# Tuning a nanobody against a Pseudomonas fimbrial-type adhesion protein

The target, a Pseudomonas fimbrial-type adhesion domain-containing protein: MIALEENMNKSILSAVIAIGYISPAFAVDGTITINGGVNNTSCNVVVDGQGTDANIKLETVSENLLINTGDIAGARPFTLDMVACPQVEGVRAKFEQDNVSPTEGNLVNLIPVEVGGAAKVQVQITNALGNAIDLTANGDANLYVPIENGNASVTYQAQYFAYDGQVSAGHVYTALVYTIDYR

The starting nanobody: QVQLVESGGGSVQAGGSLRLSCAASGKTSNRYVFGWFRQAPGKEREGVAALIEGNGNTYYADSVKGRFTVSLDNAKNTVYLQMNSLKPEDTALYYCAALDVSAKRDDPYGEFEYWGQGTQVTVSA

A model of the two together, with the target as the first chain:
Amino acid sequence: MIALEENMNKSILSAVIAIGYISPAFAVDGTITINGGVNNTSCNVVVDGQGTDANIKLETVSENLLINTGDIAGARPFTLDMVACPQVEGVRAKFEQDNVSPTEGNLVNLIPVEVGGAAKVQVQITNALGNAIDLTANGDANLYVPIENGNASVTYQAQYFAYDGQVSAGHVYTALVYTIDYR
Amino acid sequence: QVQLVESGGGSVQAGGSLRLSCAASGKTSNRYVFGWFRQAPGKEREGVAALIEGNGNTYYADSVKGRFTVSLDNAKNTVYLQMNSLKPEDTALYYCAALDVSAKRDDPYGEFEYWGQGTQVTVSA
Repeated sequence: MIALEENMNKSILSAVIAIGYISPAFAVDGTITINGGVNNTSCNVVVDGQGTDANIKLETVSENLLINTGDIAGARPFTLDMVACPQVEGVRAKFEQDNVSPTEGNLVNLIPVEVGGAAKVQVQITNALGNAIDLTANGDANLYVPIENGNASVTYQAQYFAYDGQVSAGHVYTALVYTIDYR
Repeated sequence: QVQLVESGGGSVQAGGSLRLSCAASGKTSNRYVFGWFRQAPGKEREGVAALIEGNGNTYYADSVKGRFTVSLDNAKNTVYLQMNSLKPEDTALYYCAALDVSAKRDDPYGEFEYWGQGTQVTVSA
């Protein structure tokens, strides 16, 4: 049984913060919120088991995984569960362009570097297969999923994306806004 | 419209403490990022601290880490910056800022949307 010194008194751990937890140096960690936008919902949406809005903790990764432009790391799936849906063929998420870089189509880091925000990193959204979704396209290319017994479910992933070479370690926070589209 | 009003600035000797307050009114959600920024004479504005309303996480500039603490009183919609062990280099005009992460915005990059008027902090030797 490892007693990880929960108090984190740090008097004896001041040089060894990492044994009971993540190596702190040169790490990227983050959180993304998934927020429901204004929409004409007939489905009730539950994101990642939380509700219409969800807070998703991203993986903690080394900046050494994010060296070159285009590098990705830390894929974290999240699911939109839609219930009590209308009797139509299908449903899909469409993503709003809030916090989206028009150049890369990914979500920008909202934490300033001056207060510990990671530099040169964005959060990329992918479909369940890991294919990047260009958020400047508002989700129009997203496939519809069928509604069965009033229910549907779709999975996406959020991951770090290096947009300008070597990412600098730090914290990431961003937000993805979705609406529901029916067919 | 969100309005931010800072208070609590003043003069203090080095080693002293001050607590800044930022009263936020007109919020449309509980999903804001709050920031404290400062600008010393002749210098660019710099970030000091940030607080994520949705999860309570806080972030600090290296120059203030361990000395400053940002917090939020949800009942009063007031963000605080507790500043301890103040140094002369902390002398600046301090601004509160806010960003609504749940709102659709015309700007595709995240920038703080709402700013207060600032409150002066002066630390003498």

The target's site combines strand residues, including N35 and H171 through V177, with loops around D98 to P102 and L110 to V115. Numbering is sequential along each chain, not by an antibody scheme. Every structure and outcome here is a computed prediction, with no experiment behind it. Each round mutates the parent, the best nanobody so far.

Round 1. Y59S shrinks a CDR2 tyrosine that rests against target I111, V115 and H171. Predicted recognition of the target is poorer than in the parent. Serine hydrogen-bonds to the backbone of target V115, which probably cannot make up for the ring's broad packing.

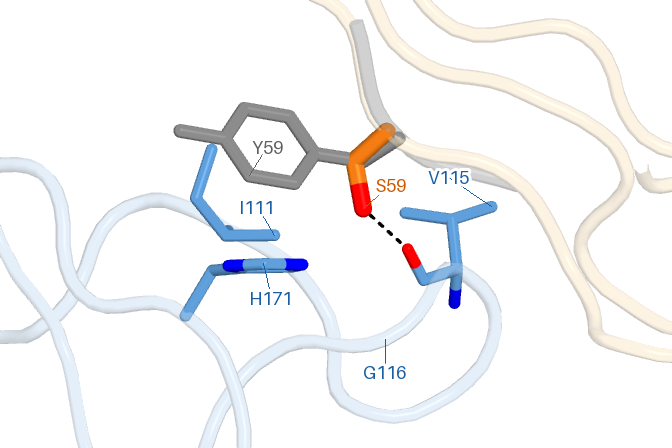
Binder Y59S near target I111, V115 and H171, with the old side chain gray, the new one orange and target residues blue. Here and below, any dashes link polar atoms that lie close in one sampled model; the text goes by what most predictions agree on, which may be fewer bonds.

Round 2. Y59L replaces the same tyrosine, while F112L replaces a CDR3 phenylalanine touching target P112. With both leucines present, modelled binding appears diminished. The variant has no reliable placement on the target, so neither contacts nor blame can be assigned.

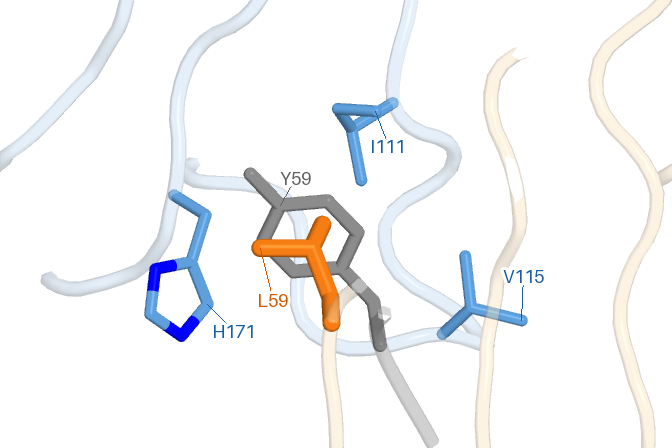
Binder Y59L with target I111, V115 and H171.

Round 3. V101Y enlarges a CDR3 valine lying against target L110. In silico, affinity is on par with the parent, which stays. Tyrosine keeps that contact, reaches target A175 and makes a backbone hydrogen bond to target N99. There seems to be room for bulk, but little reward.

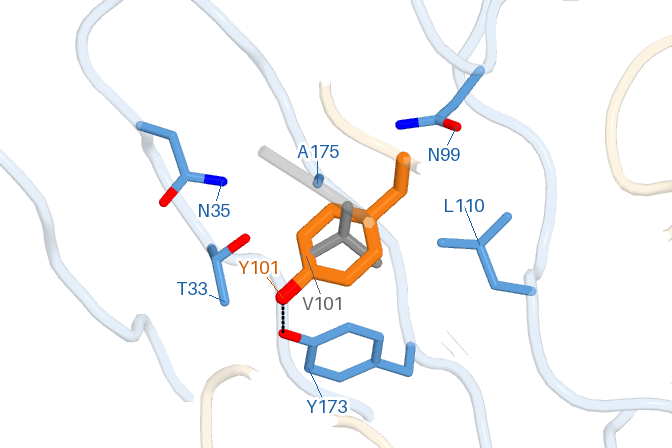
Binder V101Y with target N99, L110 and A175.

Round 4. R31K changes a CDR1 arginine touching target N35, and K104R a CDR3 lysine with no consistent contact. The predicted effect is favorable for binding, and this becomes the parent. K31 keeps target N35 and adds a salt bridge to target D53. R104 pairs with target E96 and meets target D98 through packing and a backbone hydrogen bond, while binder F112 leaves target P112. Either mutation could explain the gain.

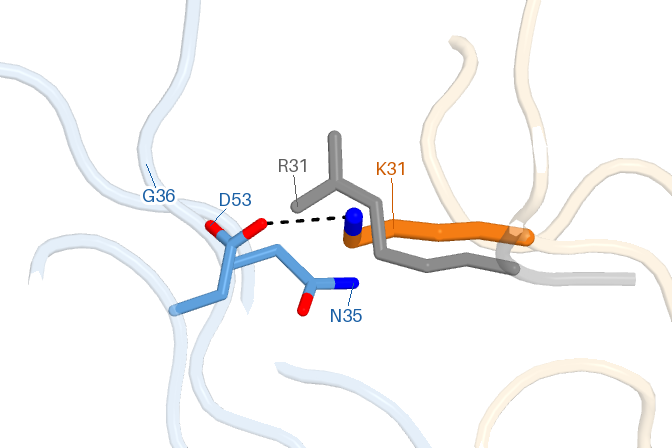
Binder R31K with target N35 and D53.

Round 5. S102T adds a methyl group to a CDR3 serine that only grazes target N35 and V177. Relative to the parent, the modelled interaction is stronger, so T102 is kept. Threonine sits firmly against both residues. Binder V101 gains a backbone bond to target N99 and binder F112 regains target P112, though binder R105 loses its backbone bond to target D98. The benefit may come partly from the loop resettling.

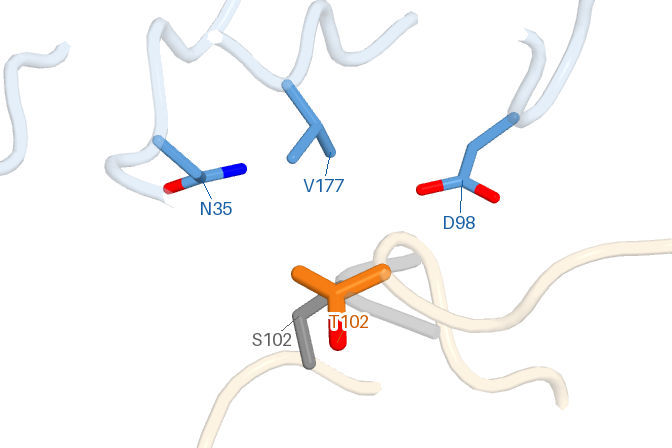
Binder S102T with target N35, D98 and V177.

Round 6. V101A trims the valine, now against target L110 and A175, and R105Y replaces a CDR3 arginine hydrogen-bonded to target N99. Predicted recognition is far poorer than in the parent. Alanine retains only the backbone bond, tyrosine touches target N99 without bonding, and binder Y109 loses target S101 and V108. Lost nonpolar and polar contacts may both matter.

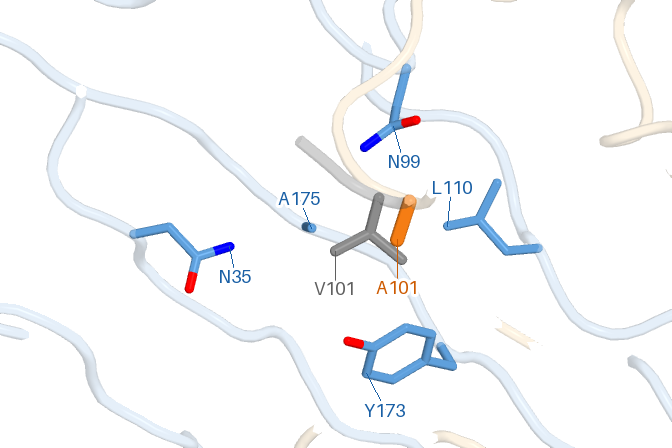
Binder V101A with target N99, L110 and A175.

Round 7. G54S in CDR2 and D106N in CDR3 alter residues with no lasting target contact. In their presence, computed binding appears enhanced, and both carry forward. S54 just brushes target T33 and Y173, and N106 still has no steady partner. The contacts do not explain the gain.

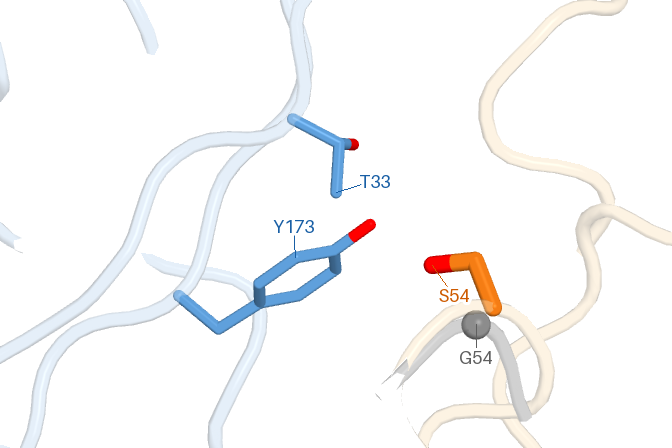
Binder G54S with target T33 and Y173.

Round 8. N55H replaces a CDR2 asparagine hydrogen-bonded to the target's own N55, and A103N a CDR3 alanine grazing target D98. In silico, affinity declines sharply. The nanobody docks differently, with H55 bonding to target Y173 and touching target A175, and N103 finding no steady partner. The ring may not fit the original arrangement, though it is not tested alone.

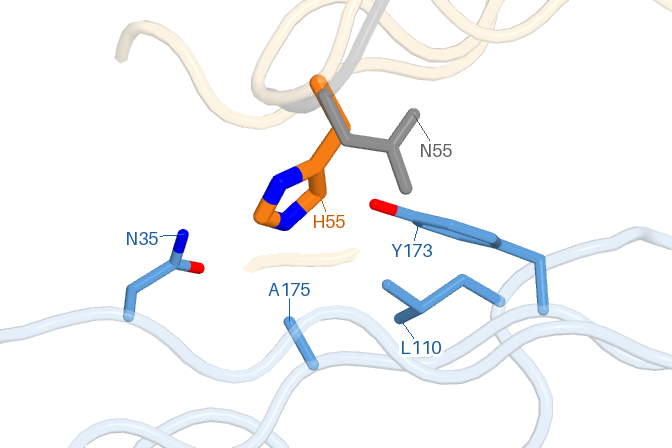
Binder N55H with target Y173 and A175, the old binder overlaid on the new pose.

Round 9. K31R alters the lysine touching target N35 and D53, while Y109E replaces a CDR3 tyrosine skimming target S101, P102, T103 and V108. The predicted effect is strongly unfavorable. R31 preserves the D53 salt bridge, E109 hydrogen-bonds to target Y163, and binder T102 loses target N35. Trading a ring for a charge is the likelier culprit, but that is an inference.

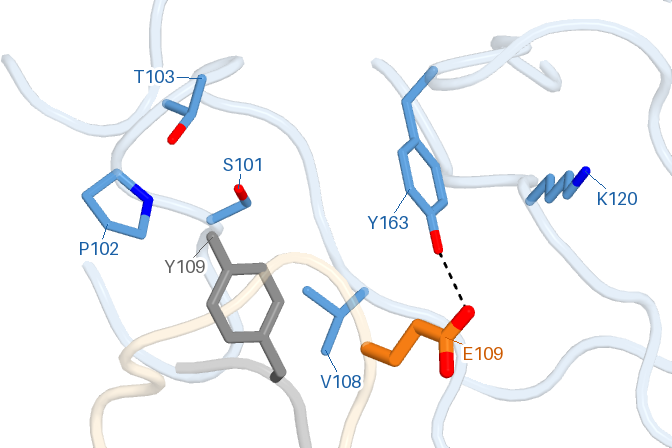
Binder Y109E with target S101, P102, V108 and Y163.

Round 10. S54A changes the serine brushing target T33 and Y173, and T102S removes the methyl from the threonine against target N35 and V177. The modelled interaction is neither stronger nor weaker, so the parent stays. A54 keeps its faint contacts, while those of S102 loosen. Either alanine compensates, or the methyl matters less here than round 5 suggests.

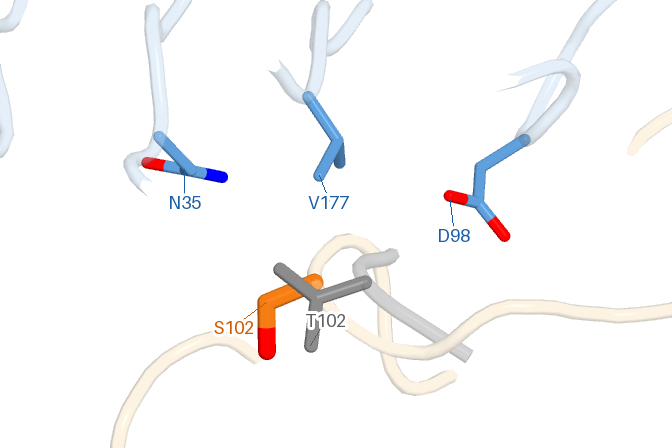
Binder T102S with target N35, D98 and V177.

Round 11. N57I changes a CDR2 asparagine grazing target T31, and R105T shortens the arginine bonded to target N99. Predicted recognition is much poorer than in the parent. Isoleucine still only grazes target T31, while threonine drops the bond and lightly meets target Q97 and D98. Arginine's reach is plausibly what is missed.

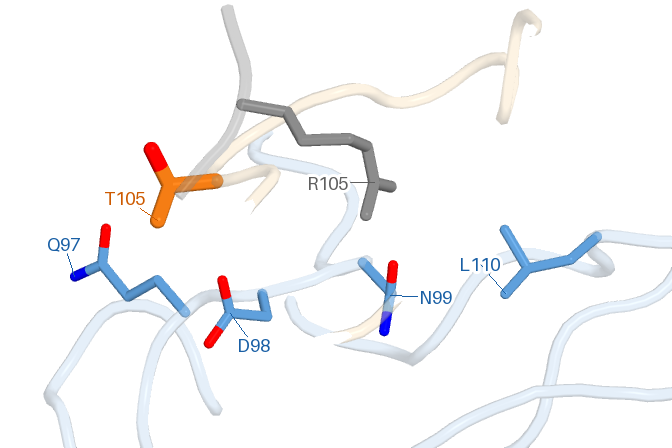
Binder R105T with target Q97, D98 and N99.

Round 12. R105Y again replaces that arginine, now alongside G110V at a CDR3 glycine skimming target V108 and L110. With this pair, modelled binding appears diminished. Valine settles against target L110, but tyrosine makes only glancing contacts and no bond to target N99. That missing bond is a possible cause shared with rounds 6 and 11.

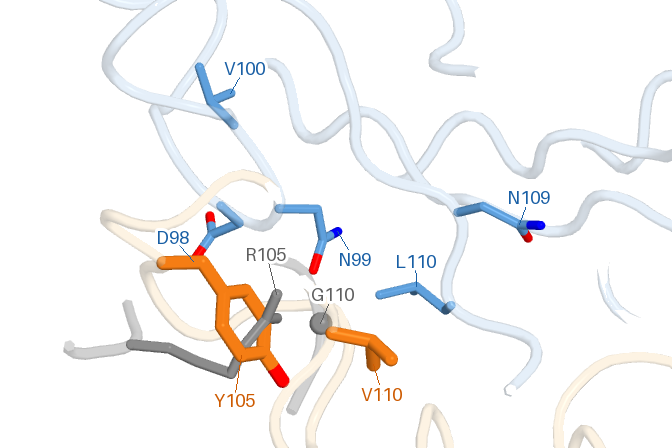
Binder R105Y and G110V with target N99 and L110, the old binder overlaid on the new pose.

Round 13. S54G removes the light touch on target T33 and Y173, and P108D replaces a CDR3 proline resting on target P102. In silico, affinity falls steeply. G54 has no steady contact, and D108 bonds to target S101 but sits near the negative target E104. Binder V101 loses target A175, and binder T102 loses target N35 and V177. Charge repulsion and a floppier loop could both contribute.

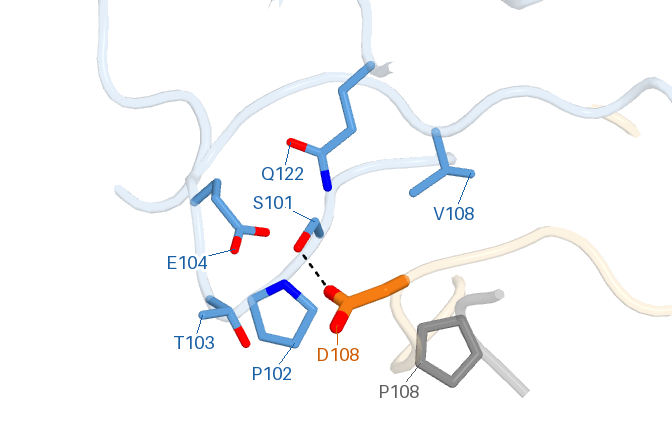
Binder P108D with target S101, P102 and E104, the old binder overlaid on the new pose.

Round 14. K31N replaces the lysine paired with target D53, and Y59R the tyrosine against target I111, V115 and H171. The predicted effect is strongly unfavorable, and no dependable docking emerges. A charge on that largely nonpolar patch would fit the earlier trouble at position 59, though this round cannot separate the mutations.

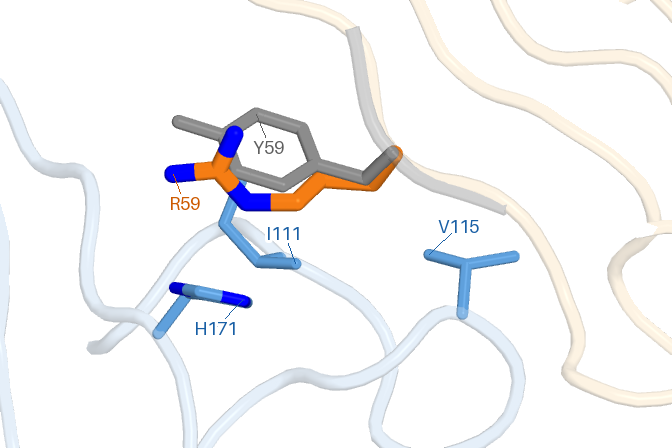
Binder Y59R with target I111, V115 and H171, the variant overlaid on the earlier design's pose.

Round 15. N55Y alone replaces the asparagine bonded to target N55. Relative to the parent, the modelled interaction is far weaker. The nanobody shifts, with tyrosine bonding to target N99 and lying against target L110, Y173 and A175. As with histidine, a ring here seems to gain local contacts at the expense of the overall fit.

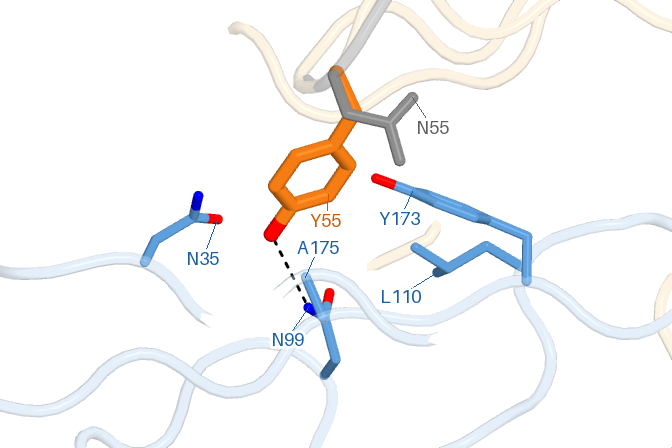
Binder N55Y with target N99, L110, Y173 and A175, the old binder overlaid on the new pose.

Round 16. V101D replaces the valine against target L110 and A175, and R104H an arginine now held only by its backbone bond to target D98. Predicted recognition is far poorer than in the parent. Both backbone bonds survive, and hydrogen bonds appear from D101 and binder S54 to target Y173, and from H104 to target E96. However, D101 leaves target L110 and binder T102 loses target V177. Burying a charge may cost more than the new bonds repay.

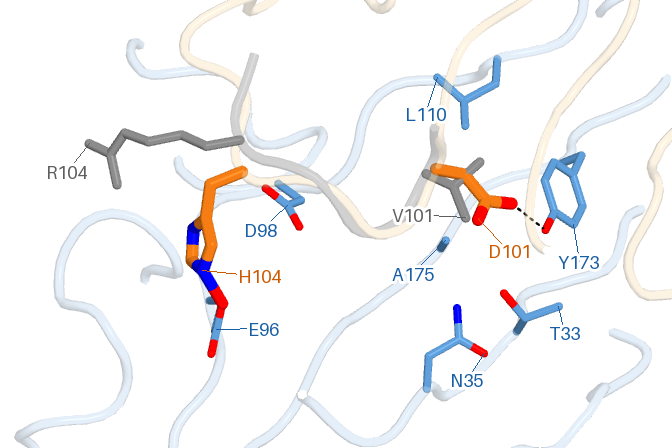
Binder V101D and R104H with target E96, D98, L110 and Y173.

Round 17. K31N again replaces the lysine at target N35 and D53, now with R104F at the arginine whose backbone bonds to target D98. In their presence, computed binding appears enhanced, and both are kept. N31 gives up the salt bridge and only grazes target N35, F104 preserves the backbone bond, and binder P108 gains target N99 and V100. A better-seated CDR3 may be responsible. The result also points to Y59R as the main problem in round 14.

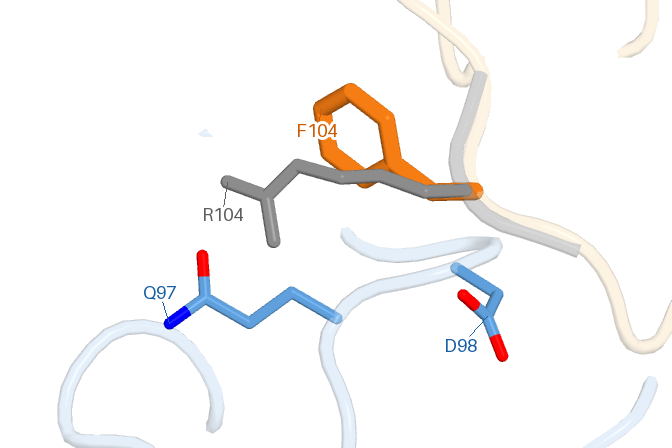
Binder R104F with target Q97 and D98.

Round 17 gives the best design overall, with a confidently modelled interface and much better predicted binding than the start. Its net mutations are R31N, G54S, S102T, K104F and D106N.

The final nanobody: QVQLVESGGGSVQAGGSLRLSCAASGKTSNNYVFGWFRQAPGKEREGVAALIESNGNTYYADSVKGRFTVSLDNAKNTVYLQMNSLKPEDTALYYCAALDVTAFRNDPYGEFEYWGQGTQVTVSA

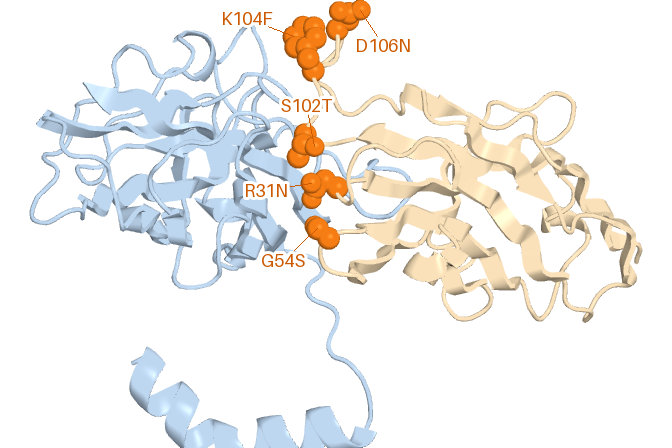
The final complex, with the target pale blue, the binder pale orange and side chains that differ from the start as orange spheres.

So what does this target want? In CDR2, the predictions favor tyrosine at binder position 59, covering target I111, V115 and H171, and a compact asparagine at 55, hydrogen-bonding to target T31 and N55. Binder V33, I52 and L99, never varied, add nonpolar contacts around target Y173, I111 and L110.

In CDR3, they favor valine or a larger uncharged side chain at 101, against target L110 and A175, and more tentatively threonine at 102, against target N35 and V177. Arginine at 105 bonds to target N99, while P108 and Y109 lie along the target loop from N99 to V108. Position 104 holds target D98 through its backbone and accepts arginine or phenylalanine, and a salt bridge from 31 appears dispensable.

The predictions argue against rings at 55 and against replacing Y59. On evidence from paired mutations, they also disfavor losing R105, shrinking 101 to alanine, and placing acids at 101, 108 or 109. Across these models, a new hydrogen bond rarely pays for lost packing.